# Substitutions at the interface of a minibinder and lumazine synthase

Target, 6,7-dimethyl-8-ribityllumazine synthase: MGKINVAIVAAEFNYDVTYAMVELAKEHIKFLDANLYKVVKVPGVFDMPLAIKKVLQDEKVDCVVALGAVIEGQTEHDEIVAQHAARKIADLSLEYGKPIGLGIAGPGMSRLEAHERVSYAKRAVEAAIKMVKILREMGSNPKESEESSKDSAKAEYKTRTDYIPLSRDDFEEF

Starting minibinder, 67 residues: SQEEEVKKALKIYKKEYKELEKKSGKEDEQALEAIRILLKVLKKHLDSPPAQQIAKSIKMLIKKIKQ

Modelled complex:
């Protein structure tokens, strides 16, 4: 069973926020011992569902991390667009049976508030990867898993504790 | 140059972050985490298009905690 293949789909609108989100997500994917399989950049949050659908059709993709920022006052319909995109993203996850971690800052945020929530990218990565592991466990043969579980119990326990949020030491290079 | 200004800001804000980390309470944890993340991104991408705006956001987050 190979590493989890994660695809990032990121909006470029509000690039100062989304750039930081993408870099955090890449780093966190590596930290969780997953594979960054693909990064797709789209103009805005509205464009994300179509790109996500295309990415989900790739059999090698195990999950998607969706990253964006919707800052208050930039367009008249930002809130409606953000809500519809999130709904369509949830529908796509169910349609393809693949997790999508949602890391969209906003709507209704200032630019500073959106920067303050750059860690939404980390949470989205964690959720996507954890859901892949859960779905794999749900599909396992109980008897086969039980026979190998003595060795796998340590791995499964490590996986659960490995989902503890990042510590500040992970960014010590500052 | 722009990159040199960002590099100078990075040095200052790293020092300020370390002092704030020692003194801040739980109510500042989200902002401190954001500052730490943004400092790391800025250090690796000094010449990136968003670098100046990221540096400005770090400054404003530091100011928010000090208030």
């Amino acid at each position: 069973m190979g590493k989890i293949n994660v695809a990032i789909v990121a909006a470029e609108f509000n690039y100062d926020v989304t750039y930081a989100m993408v870099e955090l997500a890449k780093e966190h994917i590596k930290f969780l011992d997953a594979n960054l399989y693909k990064v797709v950049k789209v103009p805005g949050v509205f464009d994300m569902p179509l790109a996500i659908k295309k990415v989900l059709q790739d059999e090698k993709v195990d999950c998607v991390v969706a990253l964006g920022a919707v800052i208050e006052g930039q367009t008249e319909h930002d809130e409606i667009v953000a809500q519809h995109a999130a709904r369509k993203i949830a529908d796509l996850s169910l349609e393809y049976g693949k997790p999508i971690g949602l890391g969209i800052a906003g709507p209704g945020m200032s630019r500073l508030e959106a920067h303050e929530r750059v860690s939404y990218a980390k949470r989205a990565v964690e959720a996507a990867i954890k859901m892949v592991k859960i779905l794999r466990e749900m599909g396992s043969n109980p008897k086969e898993s039980e026979e190998s579980s003595k060795d796998s119990a340590k791995a499964e326990y490590k996986t659960r504790t490995d989902y503890i949020p990042l510590s500040r030491d992970d960014f010590e290079e500052f | 140059s722009q990159e040199e200004e960002v590099k100078k800001a990075l040095k200052i804000y790293k020092k300020e972050y370390k002092e704030l980390e020692k003194k801040s309470g739980k109510e500042d944890e989200q902002a401190l985490e954001a500052i730490r993340i943004l400092l790391k991104v800025l250090k690796k991408h000094l010449d990136s298009p968003p670098a100046q705006q990221i540096a400005k956001s770090i400054k404003m987050l530091i100011k928010k905690i000090k208030q």

The site lay mainly on two helical stretches of the target. One presented Tyr15, Tyr19, Ala20 and Leu24 alongside the acidic Asp16, Glu23 and Glu27. The other ran from Arg111 to Lys122 and included Leu112, His115, Glu116, Val118 and Ser119. The binder faced them with its second and third helices.

All structures and changes in binding described here were computed, not measured. Each candidate was made from the incumbent, the best design up to that point.

## The surface around target His115 and Ala20

The first candidate carried Gln30→Arg + Leu38→Val in binder helix 2, and its predicted affinity worsened sharply. Gln30 had rested against target Glu116, whereas Arg30 lay near the like charge of target Arg117. Val38 scarcely reached target His115, which leucine had contacted. Repulsion and looser packing may both have contributed, and neither substitution was kept.

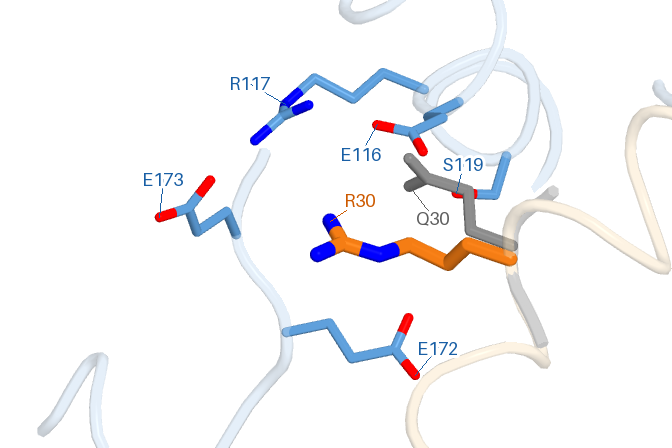
Gln30→Arg near target Glu116, Arg117 and Ser119, with the old binder laid onto the new pose (old side chain gray, new orange, target residues blue). Dashes in these pictures mark polar contacts in a single prediction; the text counts only contacts that most of the models share.

Once Ser57→Gly was introduced in helix 3, the design became a tighter binder in the prediction. Serine's hydrogen bond to target His115 disappeared, as did the salt bridge from binder Glu33 to target Lys122. However, binder Leu61 now met His115, and binder Ile54 met target Asp16. Removing the side chain may have let the helix settle more closely. This candidate became the incumbent.

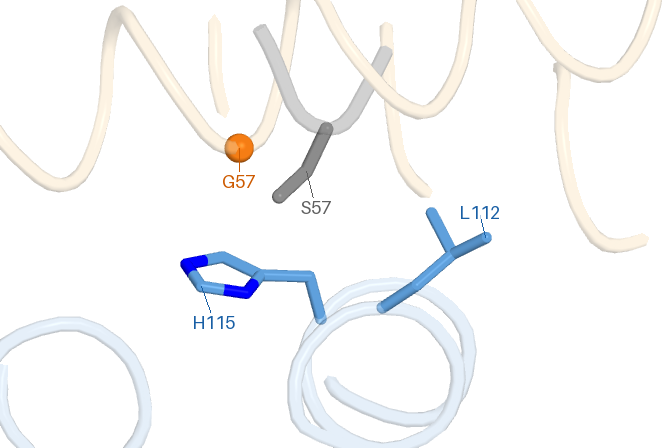
Ser57→Gly beside target Leu112 and His115.

According to the structural model, Ile37→Val + Leu38→Ser in helix 2 increased binding. Ile37 had contacted target Leu24, Val118 and Ser119, while Val37 sat against Ala20 and Leu24. Ser38 gave up leucine's contact with target His115 and only grazed Ala20. The binder shifted, drawing helix 2 away from target Glu116, placing its Ala34 on target Val118 and bringing its Glu33 to target Leu24 and Lys122. The smaller side chains plausibly allowed this new seating, and both were carried forward.

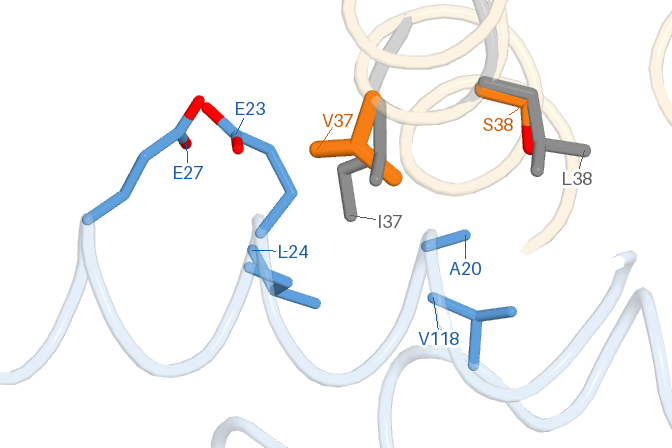
Ile37→Val + Leu38→Ser near target Ala20, Leu24 and Val118, with the old binder laid onto the new pose.

## The patch at target Leu24, Val118 and Lys122

Swapping in Glu33→Gln + Ala34→Glu left a far weaker predicted binder. In the incumbent, Glu33 lay against target Leu24 and paired with Lys122, while Ala34 touched target Val118. The variant could not be placed reliably, so its contacts were unknown. A larger, charged group might fit poorly against the nonpolar valine, but this pair alone could not establish the cause. It was discarded.

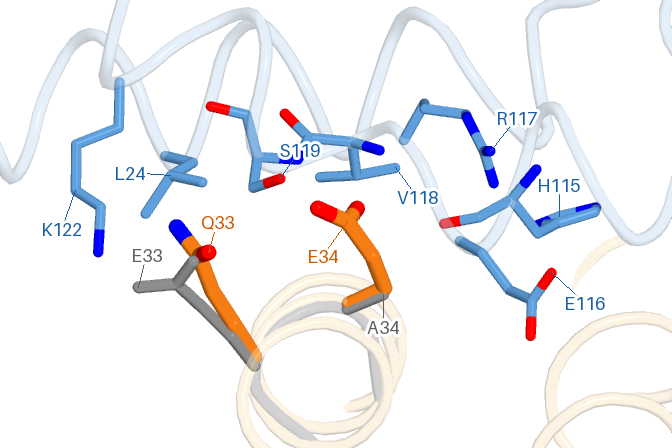
Glu33→Gln + Ala34→Glu laid onto the earlier design's pose, near target Leu24, Val118 and Lys122.

With Glu33→Gln alone, computed affinity was roughly maintained. Glutamine lost the salt bridge to target Lys122 but stayed against Leu24, suggesting that the charge was dispensable. This also pointed to Ala34→Glu as the damaging half of the preceding pair, at least alongside Gln33. The incumbent kept Glu33.

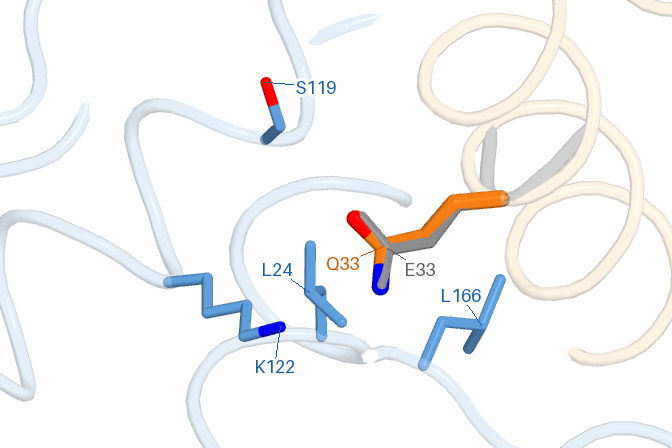
Glu33→Gln near target Leu24 and Lys122, with the old binder laid onto the new pose.

Variant Glu33→Trp + Lys64→Tyr behaved in the model as a severely compromised binder. It replaced both the glutamate at target Leu24 and Lys122 and the helix 3 lysine that lay along target Leu112 and paired with Glu116. No dependable pose emerged, and the effects of added bulk and lost salt bridges could not be separated. Neither substitution was retained.

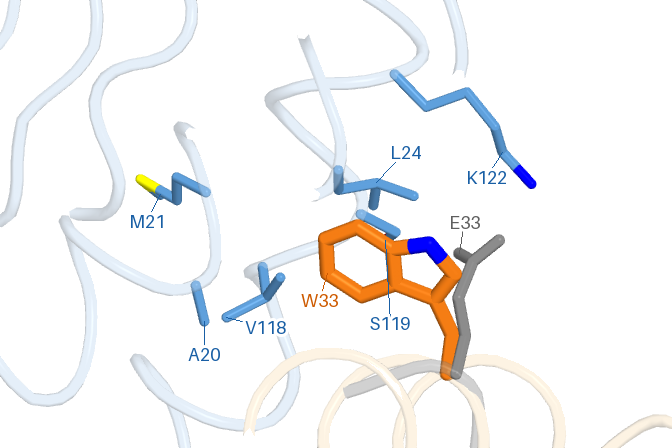
Glu33→Trp laid onto the earlier design's pose, among target Leu24, Val118, Ser119 and Lys122.

## The target helix from Tyr15 to Glu27

For Lys40→Arg in helix 2, predicted affinity stayed about level. Lysine had formed salt bridges with target Glu23 and Glu27. Arginine kept the bridge to Glu27 and still leaned on Glu23, so this acidic patch appeared to accept either basic side chain. The incumbent was unchanged.

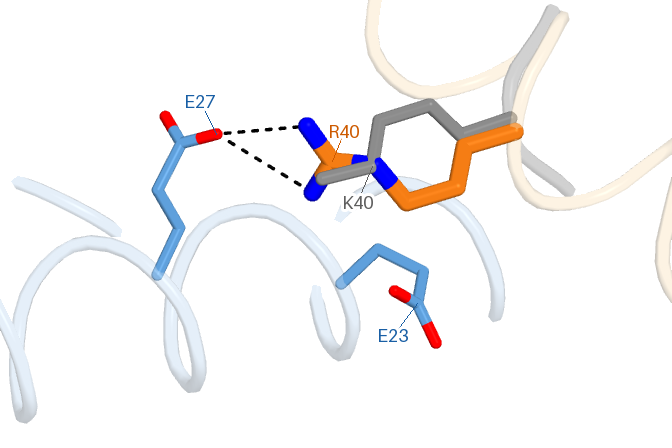
Lys40→Arg beside target Glu23 and Glu27.

Once Val37→Tyr was introduced, the design was expected to bind more weakly. Valine had fitted against target Ala20 and Leu24, whereas tyrosine left Ala20 and extended to Ser119, Lys122 and Leu166. The binder moved, and its Glu33 and Ala34 lost their contacts with target Leu24, Lys122 and Val118. The ring probably gained its own contacts at its neighbours' expense. Val37 was retained.

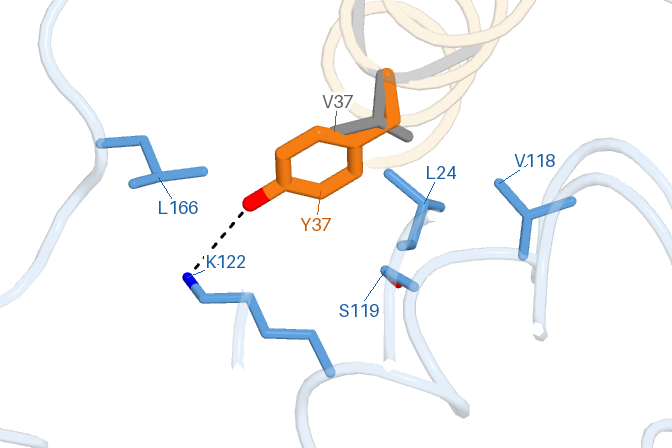
Val37→Tyr among target Leu24, Ser119, Lys122 and Leu166, with the old binder laid onto the new pose.

In the structural model, Pro50→Lys in helix 3 increased binding. Proline had touched only target Tyr15, while lysine lay against both Tyr15 and Tyr19. Binder Gln53 also gained a hydrogen bond to target Asp16, and binder Ile54 reached Tyr15. A long side chain with a positive tip can suit aromatic rings, which may explain the gain. Lys50 entered the incumbent.

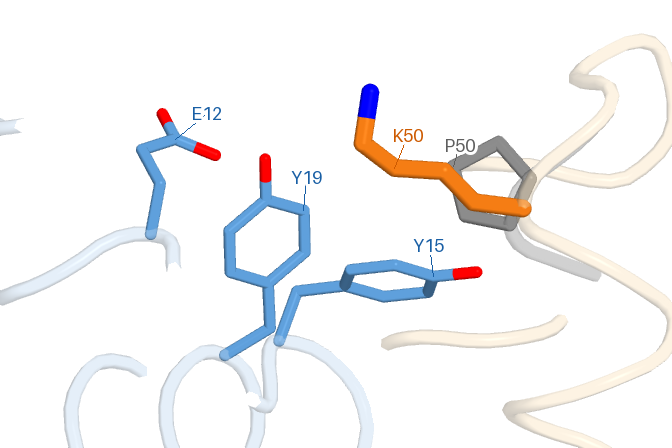
Pro50→Lys with target Glu12, Tyr15 and Tyr19.

## Binder Glu33 and the face of helix 3

Swapping in Glu33→Ser made the design a much weaker binder by prediction. Glutamate had lain across target Leu24 and Lys122, and no reliable placement was found for the variant. Since uncharged glutamine had been tolerated, serine's short reach was a likelier cause than its lack of charge. The substitution was dropped.

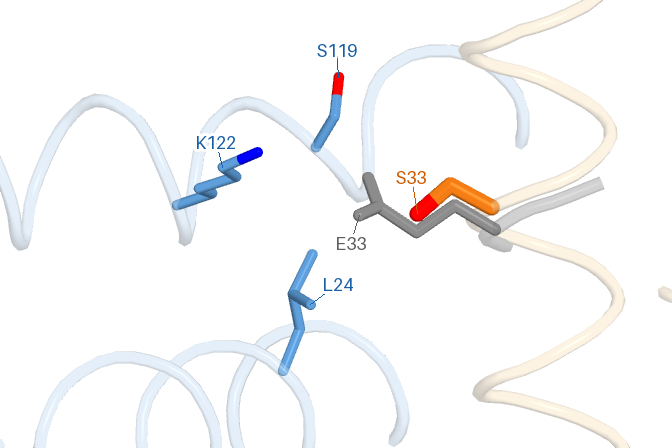
Glu33→Ser with target Leu24, Ser119 and Lys122.

The Glu33→Trp variant's computed affinity decreased steeply. Its pose was also uncertain, but tryptophan was evidently enough to do harm without Lys64→Tyr. Taken with serine and glutamine, this suggested that the space by target Leu24 and Lys122 suited a flexible, polar side chain of intermediate size. Glu33 stayed.

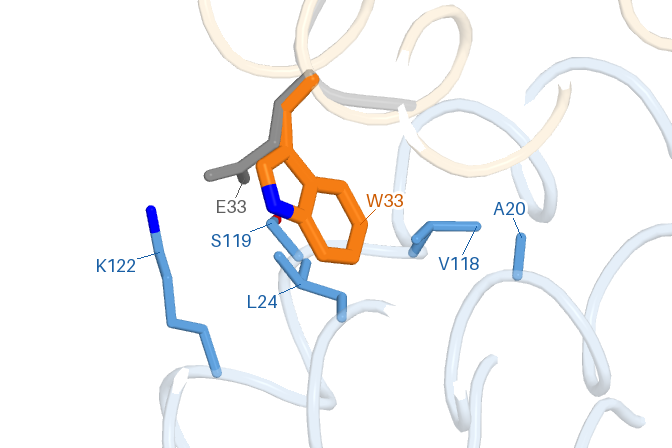
Glu33→Trp laid onto the earlier design's pose, near target Ala20, Leu24 and Lys122.

Variant Leu61→Gly was modelled as a greatly impaired binder. Leucine had packed against target His115 and Glu116, whereas glycine merely brushed Leu112. A new hydrogen bond from binder Gln53 to target Tyr15 did not make up the difference. The substitution probably left a gap in the interface and may have loosened helix 3, and it was not kept.

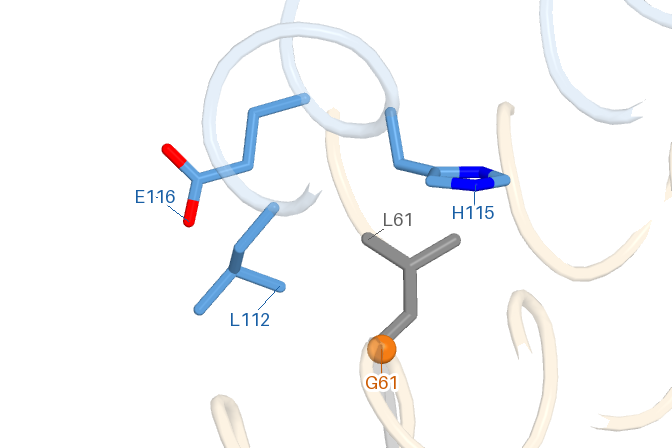
Leu61→Gly with target Leu112, His115 and Glu116.

## Along binder helix 2

The next candidate combined Arg36→Leu + Lys50→Val, and predicted affinity worsened greatly. Arg36 had formed a salt bridge with target Glu27, while Leu36 found no lasting partner. Val50, like lysine, touched target Tyr15 and Tyr19. The binder shifted, separating its Glu33 from target Leu24 and its Ala34 from target Val118. The lost bridge was a plausible cause, but neither substitution was tested alone. Both were discarded.

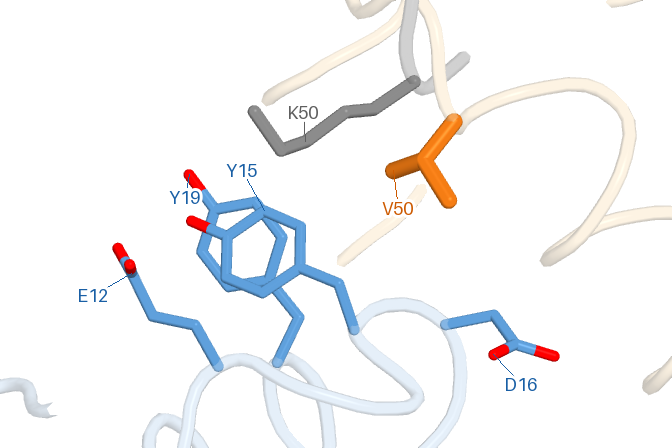
Lys50→Val near target Tyr15, Asp16 and Tyr19.

Once Glu33→Gln was introduced again, now alongside Lys50, modelled binding was neither appreciably tighter nor weaker. Glutamine gave up target Lys122 and retained Leu24, supporting the inference that fit mattered more than charge here. The incumbent stood.

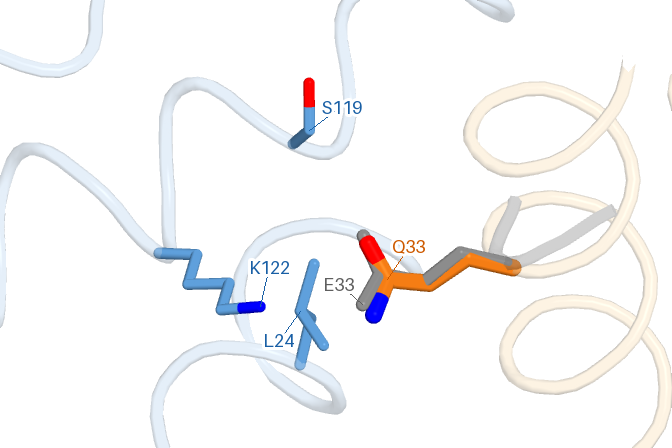
Glu33→Gln with target Leu24, Ser119 and Lys122.

According to the model, Lys40→His left binding essentially unaffected. Histidine lost the salt bridge to target Glu27 but remained against Glu23 and formed a hydrogen bond with it. One polar interaction may have offset the other. Lys40 was retained.

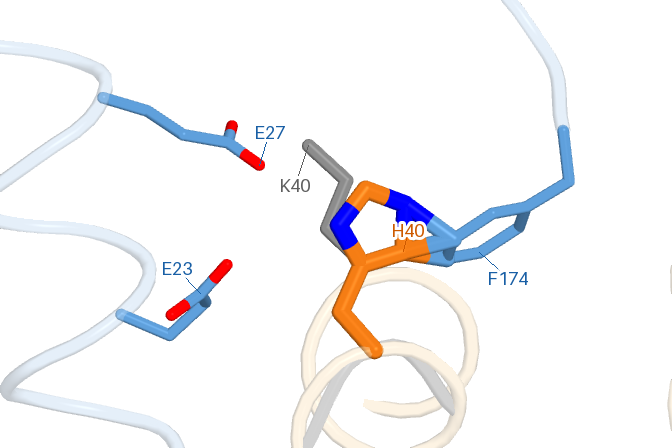
Lys40→His near target Glu23, Glu27 and Phe174, with the old binder laid onto the new pose.

Swapping in Ala34→Thr gave a binder predicted to be about equally good. Threonine preserved the contact with target Val118, touched His115 and hydrogen-bonded to its backbone. Binder Lys44 meanwhile came near the like-charged target Lys26, which might have cancelled any benefit. The incumbent kept Ala34.

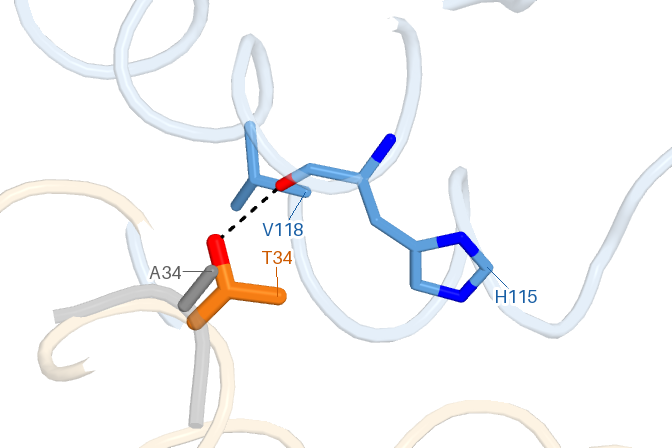
Ala34→Thr beside target His115 and Val118.

The Gln30→Asn variant's expected affinity was approximately maintained. Glutamine had rested on target Ser119 and hydrogen-bonded to it, while the shorter asparagine only skimmed Glu116 and Ser119. That bond therefore seemed to contribute little. Gln30 remained.

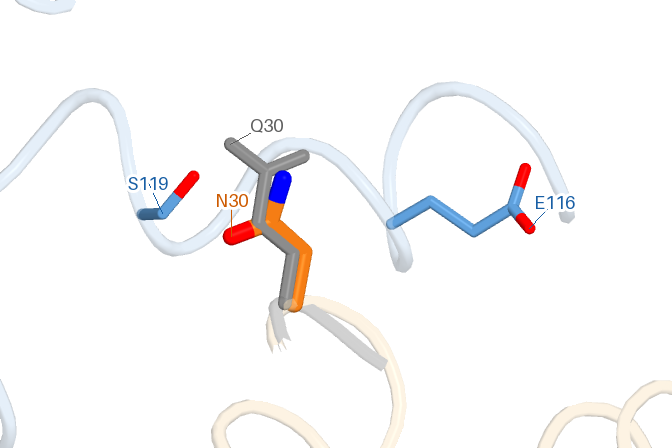
Gln30→Asn beside target Glu116 and Ser119.

## The interface as a whole

The best design carried Ile37→Val + Leu38→Ser + Pro50→Lys + Ser57→Gly. It was predicted to bind far better than the starting minibinder, and its interface was modelled with confidence.

Final sequence: SQEEEVKKALKIYKKEYKELEKKSGKEDEQALEAIRVSLKVLKKHLDSPKAQQIAKGIKMLIKKIKQ

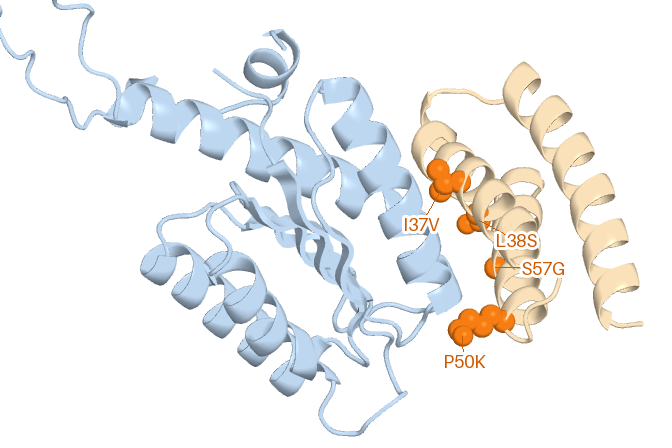
The final complex, with the target pale blue, the binder pale orange and side chains that differ from the start shown as orange spheres.

On binder helix 2, the predictions favored compact residues at the centre: alanine or threonine at 34 against target Val118, and valine at 37, together with serine at 38, by target Ala20 and Leu24. Position 33 did best with glutamate or glutamine reaching Leu24. Binder Arg36, Lys40 and Lys44 complemented the target's acidic Glu23 and Glu27, with arginine or histidine also accepted at 40.

On helix 3, they favored lysine at 50 against target Tyr15 and Tyr19, glycine at 57 near target His115, and leucine at 61 against His115 and Glu116. They argued against serine or tryptophan at 33, tyrosine at 37, glycine at 61 and probably glutamate at 34. Arginine at 30 and replacement of Arg36 or Lys64 were suspect, although each was seen only in a pair. Overall, the predictions favored side chains sized to let both helices sit closely on the target.